Designing a nanobody against a DUF2283 domain-containing protein

How does a binder cover a surface that is both oily and acidic? The site on this DUF2283 domain-containing protein consists mostly of beta strands, where aliphatic and aromatic side chains lie close to aspartates and glutamates. Burying a nonpolar group is usually favorable, but taking water away from a carboxylate has a cost, and one interface must accommodate both.

The target sequence is: MEGLKNLVVEDLSKLWIEYDRNTDTLYINFGEGEPDESVLIGDNVIANIREGRLISIIVTDFSRLAGL

The starting nanobody, 125 residues long, is: EVQLVESGGGLVQPGGSLRLSCAASGVISNIYAMGWFRQAPGKGREFVATHGRVGGGSRTNYADSVKGRFTISRDNAGNSVYLQMNSLRAEDTAVYYCLFLGPREGGPSGSALYWGQGTQVTVSS

Here is the predicted structure of the unmutated complex.
Amino acid sequence: MEGLKNLVVEDLSKLWIEYDRNTDTLYINFGEGEPDESVLIGDNVIANIREGRLISIIVTDFSRLAGL
Amino acid sequence: EVQLVESGGGLVQPGGSLRLSCAASGVISNIYAMGWFRQAPGKGREFVATHGRVGGGSRTNYADSVKGRFTISRDNAGNSVYLQMNSLRAEDTAVYYCLFLGPREGGPSGSALYWGQGTQVTVSS
Repeated sequence: MEGLKNLVVEDLSKLWIEYDRNTDTLYINFGEGEPDESVLIGDNVIANIREGRLISIIVTDFSRLAGL
Repeated sequence: EVQLVESGGGLVQPGGSLRLSCAASGVISNIYAMGWFRQAPGKGREFVATHGRVGGGSRTNYADSVKGRFTISRDNAGNSVYLQMNSLRAEDTAVYYCLFLGPREGGPSGSALYWGQGTQVTVSS
């Protein structure tokens, strides 16, 4: 994923991961706050960015990607 | 609780047009992005269009398969998103879901992607 290259995660204590089976969506959270930029990578990955830092990733259609 | 309600789907002949609407309800403090995905039988959900923040402004994106035919728009109040679908083809037949990206309501702090229930679009002679 080109949008995530060389990004820095400074505080892993805010890391949480959740899979929502009803929507087949994986949430990966690294930080807090409101994103000032949201980038769609390919057709199904959303990277949320605030002040140049990756704060979360949302993966739609996750079971298809994971071979589930 | 946040709820998304789609409308405007239906049966249309090839070459025809439909306008989908989606309204968000409930307690929504801010919406970062809205968009449309679709799902044909036996397939995963496919990206169609998004309207959302890029830096200090906004940006629309479209799947290659719909560029030039579909237009996403959002009302000024920010609680509704629309998809104008022109020059419809049989391969556009699918359930269309609206979505929005906003603050997670309840649970850990972060963002969430909220999905609607879907509206059927059928393009057939």

None of these binders has been made or assayed, so every structure and binding effect is a prediction. Residues are numbered sequentially along each chain, not by an antibody scheme. Each mutant is built from, and compared with, the best design so far, called the reference. The first reference is the starting nanobody, which cannot be placed reliably on the target.

1. Y32M replaces a CDR1 tyrosine whose contacts are unknown in the starting design. Is binding tightened or loosened? Loosened, by the look of the prediction. The mutant has no dependable placement either, so no contact explains the cost of trading a ring for a flexible chain.

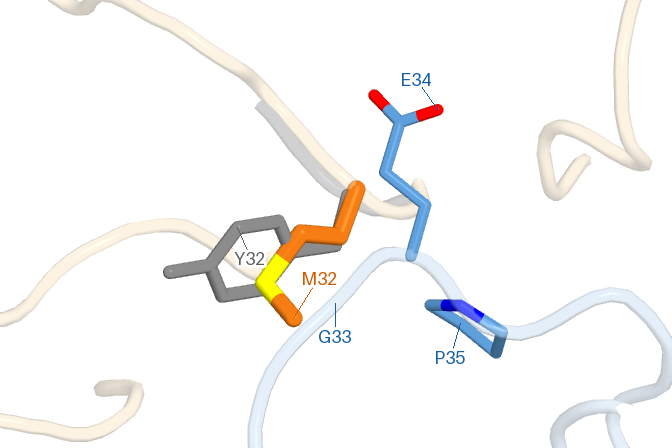
Y32M near target Gly33, Glu34 and Pro35, with the old binder laid onto the new pose, the old side chain gray, the new one orange and target residues blue. Only one of the repeated predictions is pictured each time, with dashes for its possible hydrogen bonds; some don't hold up in repeat predictions, and the text doesn't count them.

2. G110R and L113F add a charge and a ring to CDR3, at positions with no established partners. Is the pair neutral as far as binding goes? No, it is predicted to be detrimental. The binding geometry remains uncertain, and neither change can be singled out.

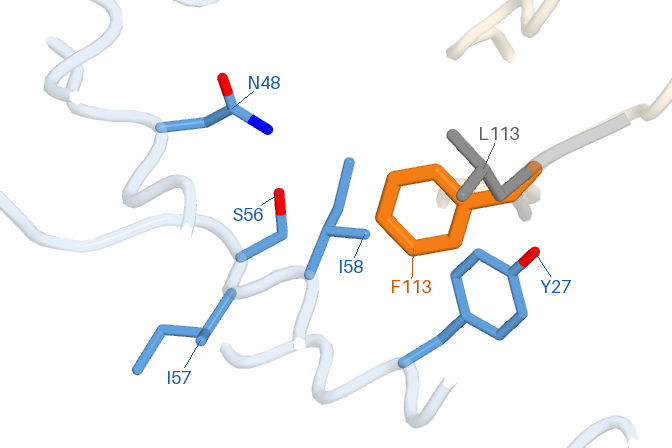
L113F near target Tyr27, Asn48 and Ile58, with the old binder laid onto the new pose.

3. L101H puts a polar ring in place of a CDR3 leucine whose contacts are also undefined. Would it help or hurt the interaction? Neither, really, as computed. Binder His101 rests against target Ile58, but that brings no clear advantage, and the starting design remains the reference.

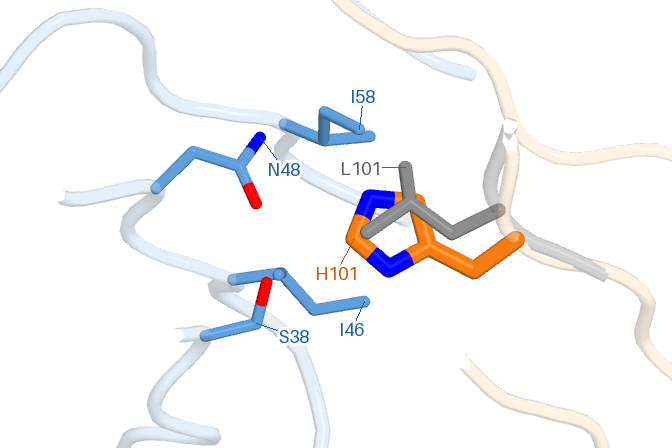
L101H with target Ser38, Ile46, Asn48 and Ile58.

4. Y32F removes a hydroxyl in CDR1, and L101M puts an unbranched chain in CDR3, again with no reliable contacts to go on. How does binding change? The pair erodes predicted binding. Both changes are conservative, and without a trustworthy complex the loss is unexplained.

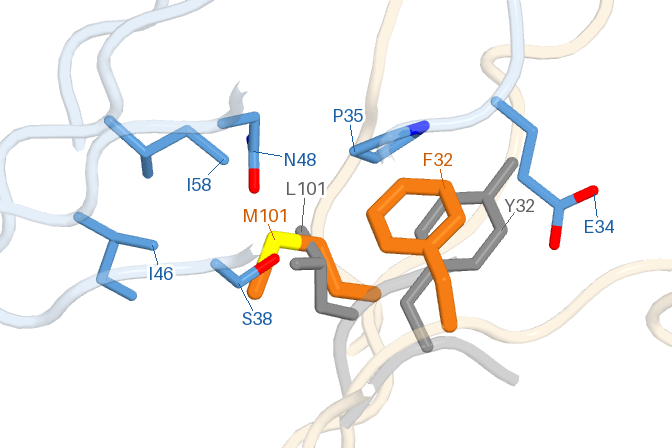
Y32F and L101M with target Glu34, Pro35, Ile46 and Ile58.

5. R104F and S109F turn two polar CDR3 residues, their partners unresolved, into phenylalanines. Does binding tighten or loosen? It is expected to loosen. The extra nonpolar surface gives the nanobody no definite position, so there is no structural reason to offer.

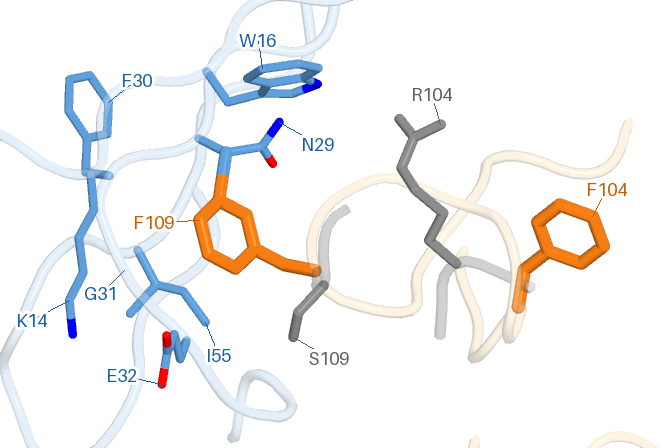
R104F and S109F with target Lys14, Trp16, Phe30 and Ile55.

6. A33M in CDR1 and V54R in CDR2 lengthen two small side chains with no known contacts. Is this neutral for binding? No, it is predicted to be beneficial, and the mutant becomes the reference. Binder Met33 lies against target Ser38 and Ile46, while Arg54 finds no lasting partner. Methionine may reach a patch that alanine cannot, and arginine may suit the acidic surroundings, but their effects are not separated.

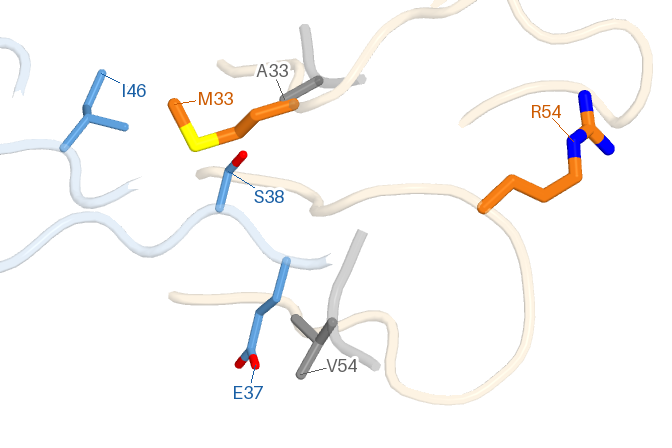
A33M and V54R with target Glu37, Ser38 and Ile46.

7. S109Y enlarges a CDR3 serine that only grazes target Trp16. Would that help or hurt? Neither, according to the prediction, so serine stays. Binder Tyr109 meets target Trp16 and Glu32, which suggests that added contact here is worth little.

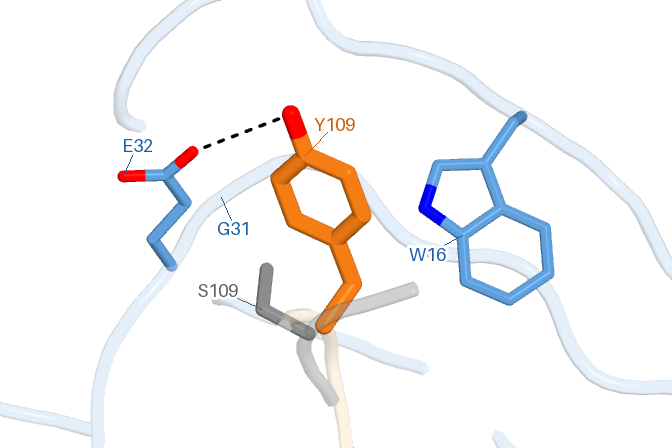
S109Y with target Trp16, Gly31 and Glu32.

8. N30R replaces a CDR1 asparagine hydrogen-bonded to target Glu34, and G55R replaces a CDR2 glycine with no consistent contact. Briefly, what happens to binding? The pair boosts modelled binding, and both changes are kept. Binder Arg30 forms a salt bridge with target Glu34, and binder Arg55 lies along target Asp36. Nearby, binder Met33 gains contact with target Val39, and the backbones of binder Arg53 and target Ser38 form a hydrogen bond. Positive charge probably complements this acidic stretch, though neither new arginine can take sole credit.

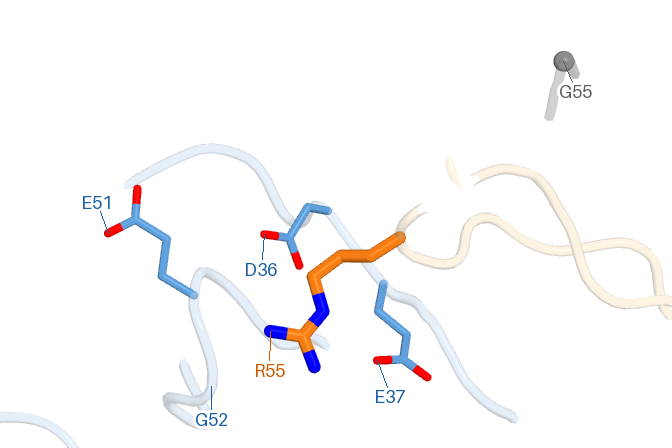
G55R near target Asp36, Glu37 and Glu51, with the old binder laid onto the new pose.

9. G52A adds a methyl group to a CDR2 glycine in marginal contact with target Ser38. Is binding tightened or loosened? Tightened, by the look of the model, and the change joins the reference. Binder Ala52 touches that serine just as lightly, so contacts do not explain the gain. Alanine may instead restrict the loop's flexibility.

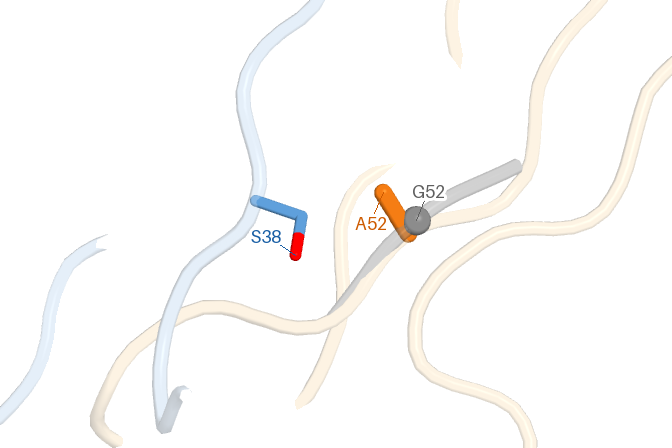
G52A with target Ser38.

10. S111P replaces a CDR3 serine that hydrogen-bonds to target Asn48. Is it a neutral change? Yes, neutral as computed, and it is not carried forward. Binder Pro111 sits against target Pro35 and Asn48, perhaps making up in packing what it loses in hydrogen bonding.

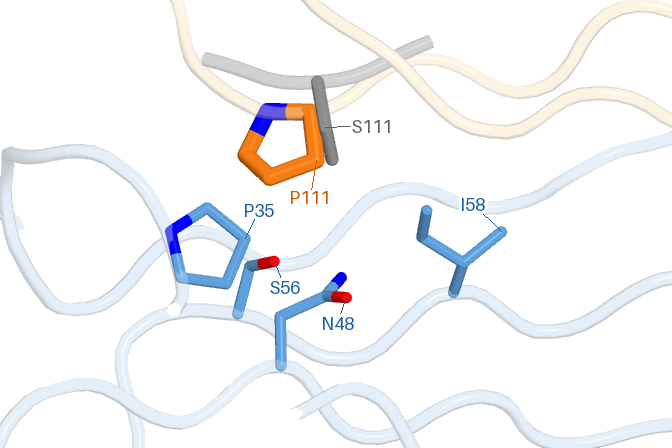
S111P with target Pro35, Asn48, Ser56 and Ile58.

11. L113P replaces a CDR3 leucine that touches target Ile46 and Ile58 and hydrogen-bonds through its backbone to target Tyr27. Would it help or hurt? Help, the prediction says, making this mutant the reference. Binder Pro113 nestles among target Thr25, Tyr27, Ile58 and Thr60. Binder Leu101 now meets target Ile46 and binder Ala112 meets target Tyr27, although binder Ser111 loses its bond to target Asn48. The compact, rigid ring plausibly fits these strands well enough to outweigh the lost hydrogen bonds.

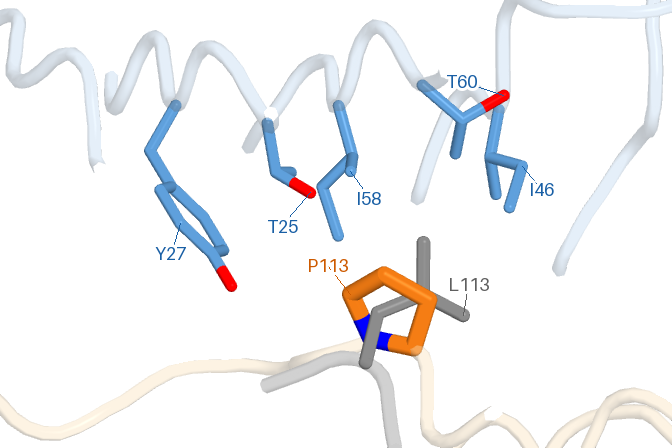
L113P with target Thr25, Tyr27, Ile46, Ile58 and Thr60.

12. P113S exchanges that ring, seated against target Thr25, Tyr27, Ile58 and Thr60, for a small polar residue. In short, how does binding respond? Predicted binding erodes severely, and proline stays. Binder Ser113 hydrogen-bonds to target Tyr27 through both backbone and side chain. Binder Ser111 regains target Asn48 and binder Leu101 reaches target Ile58, but binder Ala112 leaves target Tyr27. Hydrogen bonds, which must compete with water, appear to be a poor substitute for nonpolar fit here.

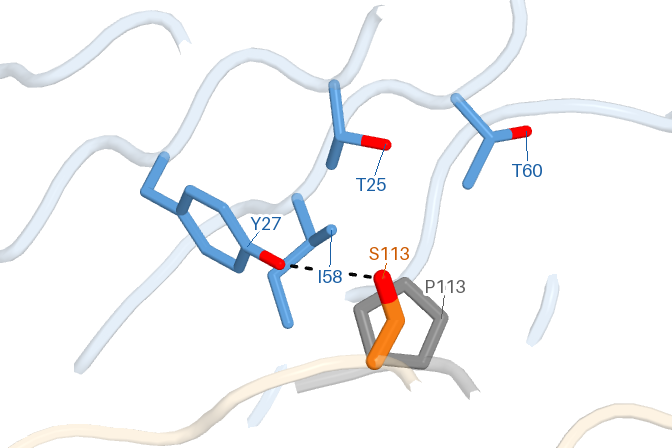
P113S with target Thr25, Tyr27, Ile58 and Thr60.

13. Y32Q and R53Q alter CDR1 and CDR2 together. Binder Tyr32 leans on target Glu34 and Pro35. Binder Arg53 salt-bridges target Glu34, hydrogen-bonds to the backbone of target Pro35, touches target Asp36 and pairs backbones with target Ser38. Is binding tightened or loosened? Loosened, as modelled, so neither change is kept. Binder Gln32 touches target Pro35 and bonds to its backbone, while binder Gln53 retains only target Asp36 and Ser38. Binder Arg54 gains target Val39, and binder Arg55 gives up its salt bridge and backbone bond with target Asp36 for contacts with target Glu37. The missing ring or this rearrangement could be responsible.

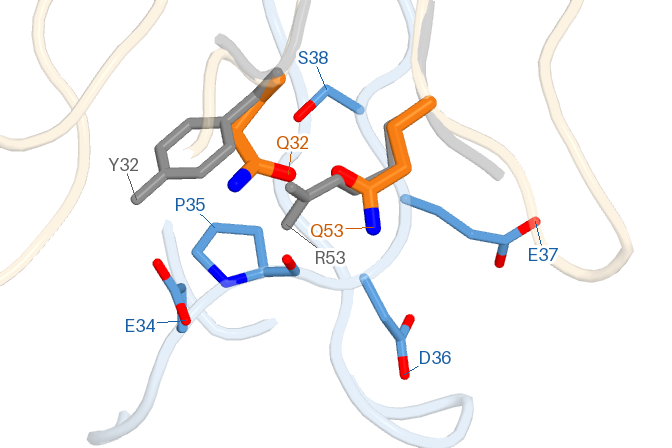
Y32Q and R53Q with target Glu34, Pro35, Asp36, Glu37 and Ser38.

14. R53A alone cuts back the CDR2 side chain that engages target Glu34, Pro35 and Asp36. Is it neutral as far as binding goes? Yes, predicted binding is about the same, and the reference keeps arginine. Binder Ala53 preserves only the backbone bond to target Ser38. The salt bridge therefore seems dispensable, perhaps because binder Arg30 also pairs with target Glu34, and its loss alone is unlikely to explain mutant 13.

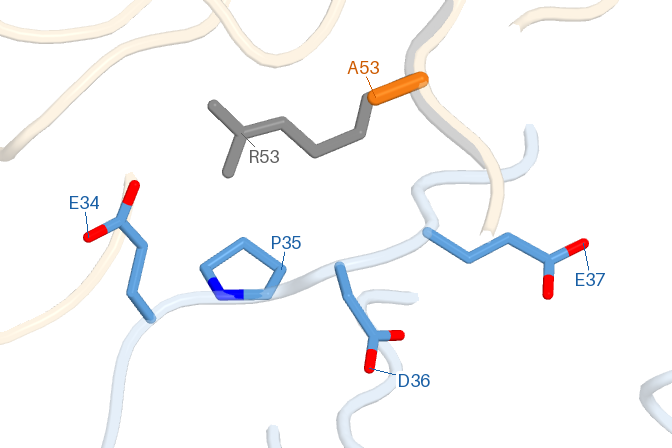
R53A with target Glu34, Pro35, Asp36 and Glu37.

15. Y32F takes the hydroxyl off the ring beside target Glu34 and Pro35, while R53T puts a beta-branched residue where the binder's backbone pairs with target Ser38. Would they help or hurt? Hurt, and badly, in the prediction, so the reference stands. Binder Phe32 keeps the ring's contacts, but binder Thr53 loses the backbone bond and merely brushes target Asp36, Glu37 and Ser38. Binder Met33 loses target Val39 and Leu40, the binder's framework Phe37 trades target Leu40 for Thr60, and binder Ser111 gains bonds to target Tyr27. Threonine may disturb the backbone pairing and shift the interface, although Y32F cannot be cleared.

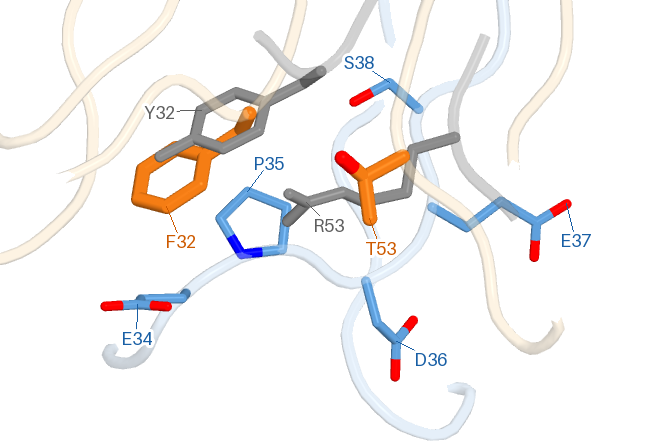
Y32F and R53T with target Glu34, Pro35, Asp36, Glu37 and Ser38.

16. R53K keeps a positive charge at the CDR2 position that bridges to target Glu34. R104F replaces a CDR3 arginine that salt-bridges target Glu18 and lies against target Tyr27. What do they do to binding? They sharply erode computed binding and are discarded. Binder Lys53 keeps the contact with target Asp36 and the backbone bond to target Ser38, but no salt bridge, while binder Phe104 has no stable partner. Since binder position 53 tolerates alanine, losing Arg104 is the likelier cause, though that change is not tested alone.

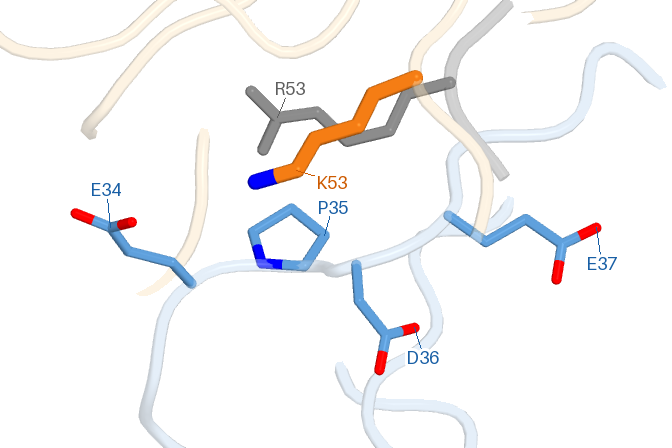
R53K with target Glu34, Pro35, Asp36 and Glu37.

17. L99N puts an amide in place of a CDR3 leucine that scarcely reaches target Ile46. Is binding tightened or loosened? Greatly loosened, by prediction, and leucine stays. The mutant can no longer be placed reliably, which so slight a contact does not explain. Binder Leu99 may support the shape of CDR3 from within.

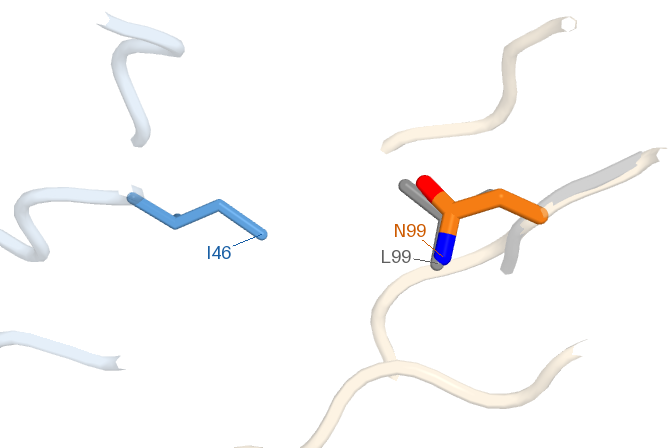
L99N near target Ile46, with the mutant laid onto the earlier design's pose.

The best design overall is mutant 11, which carries N30R, A33M, G52A, V54R, G55R and L113P. It is predicted to bind far better than the starting nanobody, and its interface is modelled with confidence.

Its sequence is: EVQLVESGGGLVQPGGSLRLSCAASGVISRIYMMGWFRQAPGKGREFVATHARRRGGSRTNYADSVKGRFTISRDNAGNSVYLQMNSLRAEDTAVYYCLFLGPREGGPSGSAPYWGQGTQVTVSS

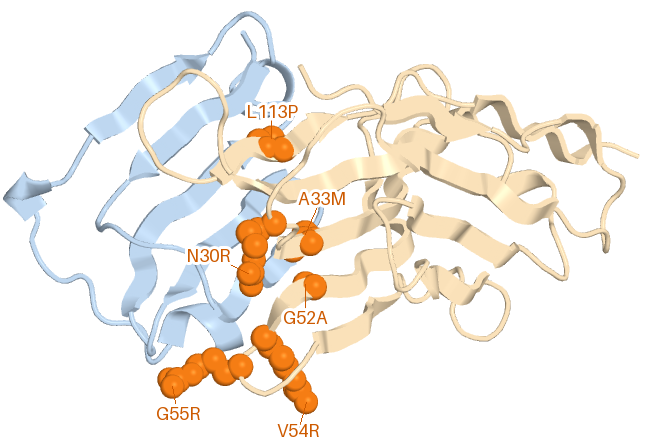
The whole final complex, with the target pale blue, the binder pale orange and the side chains that differ from the start as orange spheres.

What does this target want from a binder? The predictions favor close nonpolar packing across its strands. Binder position 113 does best with proline, set against target Thr25, Tyr27, Ile58 and Thr60, and is flanked by binder Leu101 on target Ile46 and binder Trp115 on target Thr60. The long side chain of binder Met33 spans target Ser38 to Leu40, with the binder's framework rings Phe37 and Phe47 also covering that leucine.

Around this packing, the predictions favor arginines facing acids: binder Arg30 with target Glu34, Arg55 with target Asp36, and Arg104 with target Glu18. They also favor keeping binder Tyr32 over target Pro35, though the evidence for these four positions, and for Met33, comes largely from paired changes. Binder position 52 prefers alanine to glycine, and at position 53 the backbone bond to target Ser38 appears to matter more than the charge.

The predictions argue against small polar residues at binder positions 99 and 113, and against combinations that remove binder Arg104 or disrupt the CDR2 backbone pairing. Extra contact at binder positions 109 and 111 brings no expected gain, so a change is better judged by how the whole interface fits than by how much one side chain touches.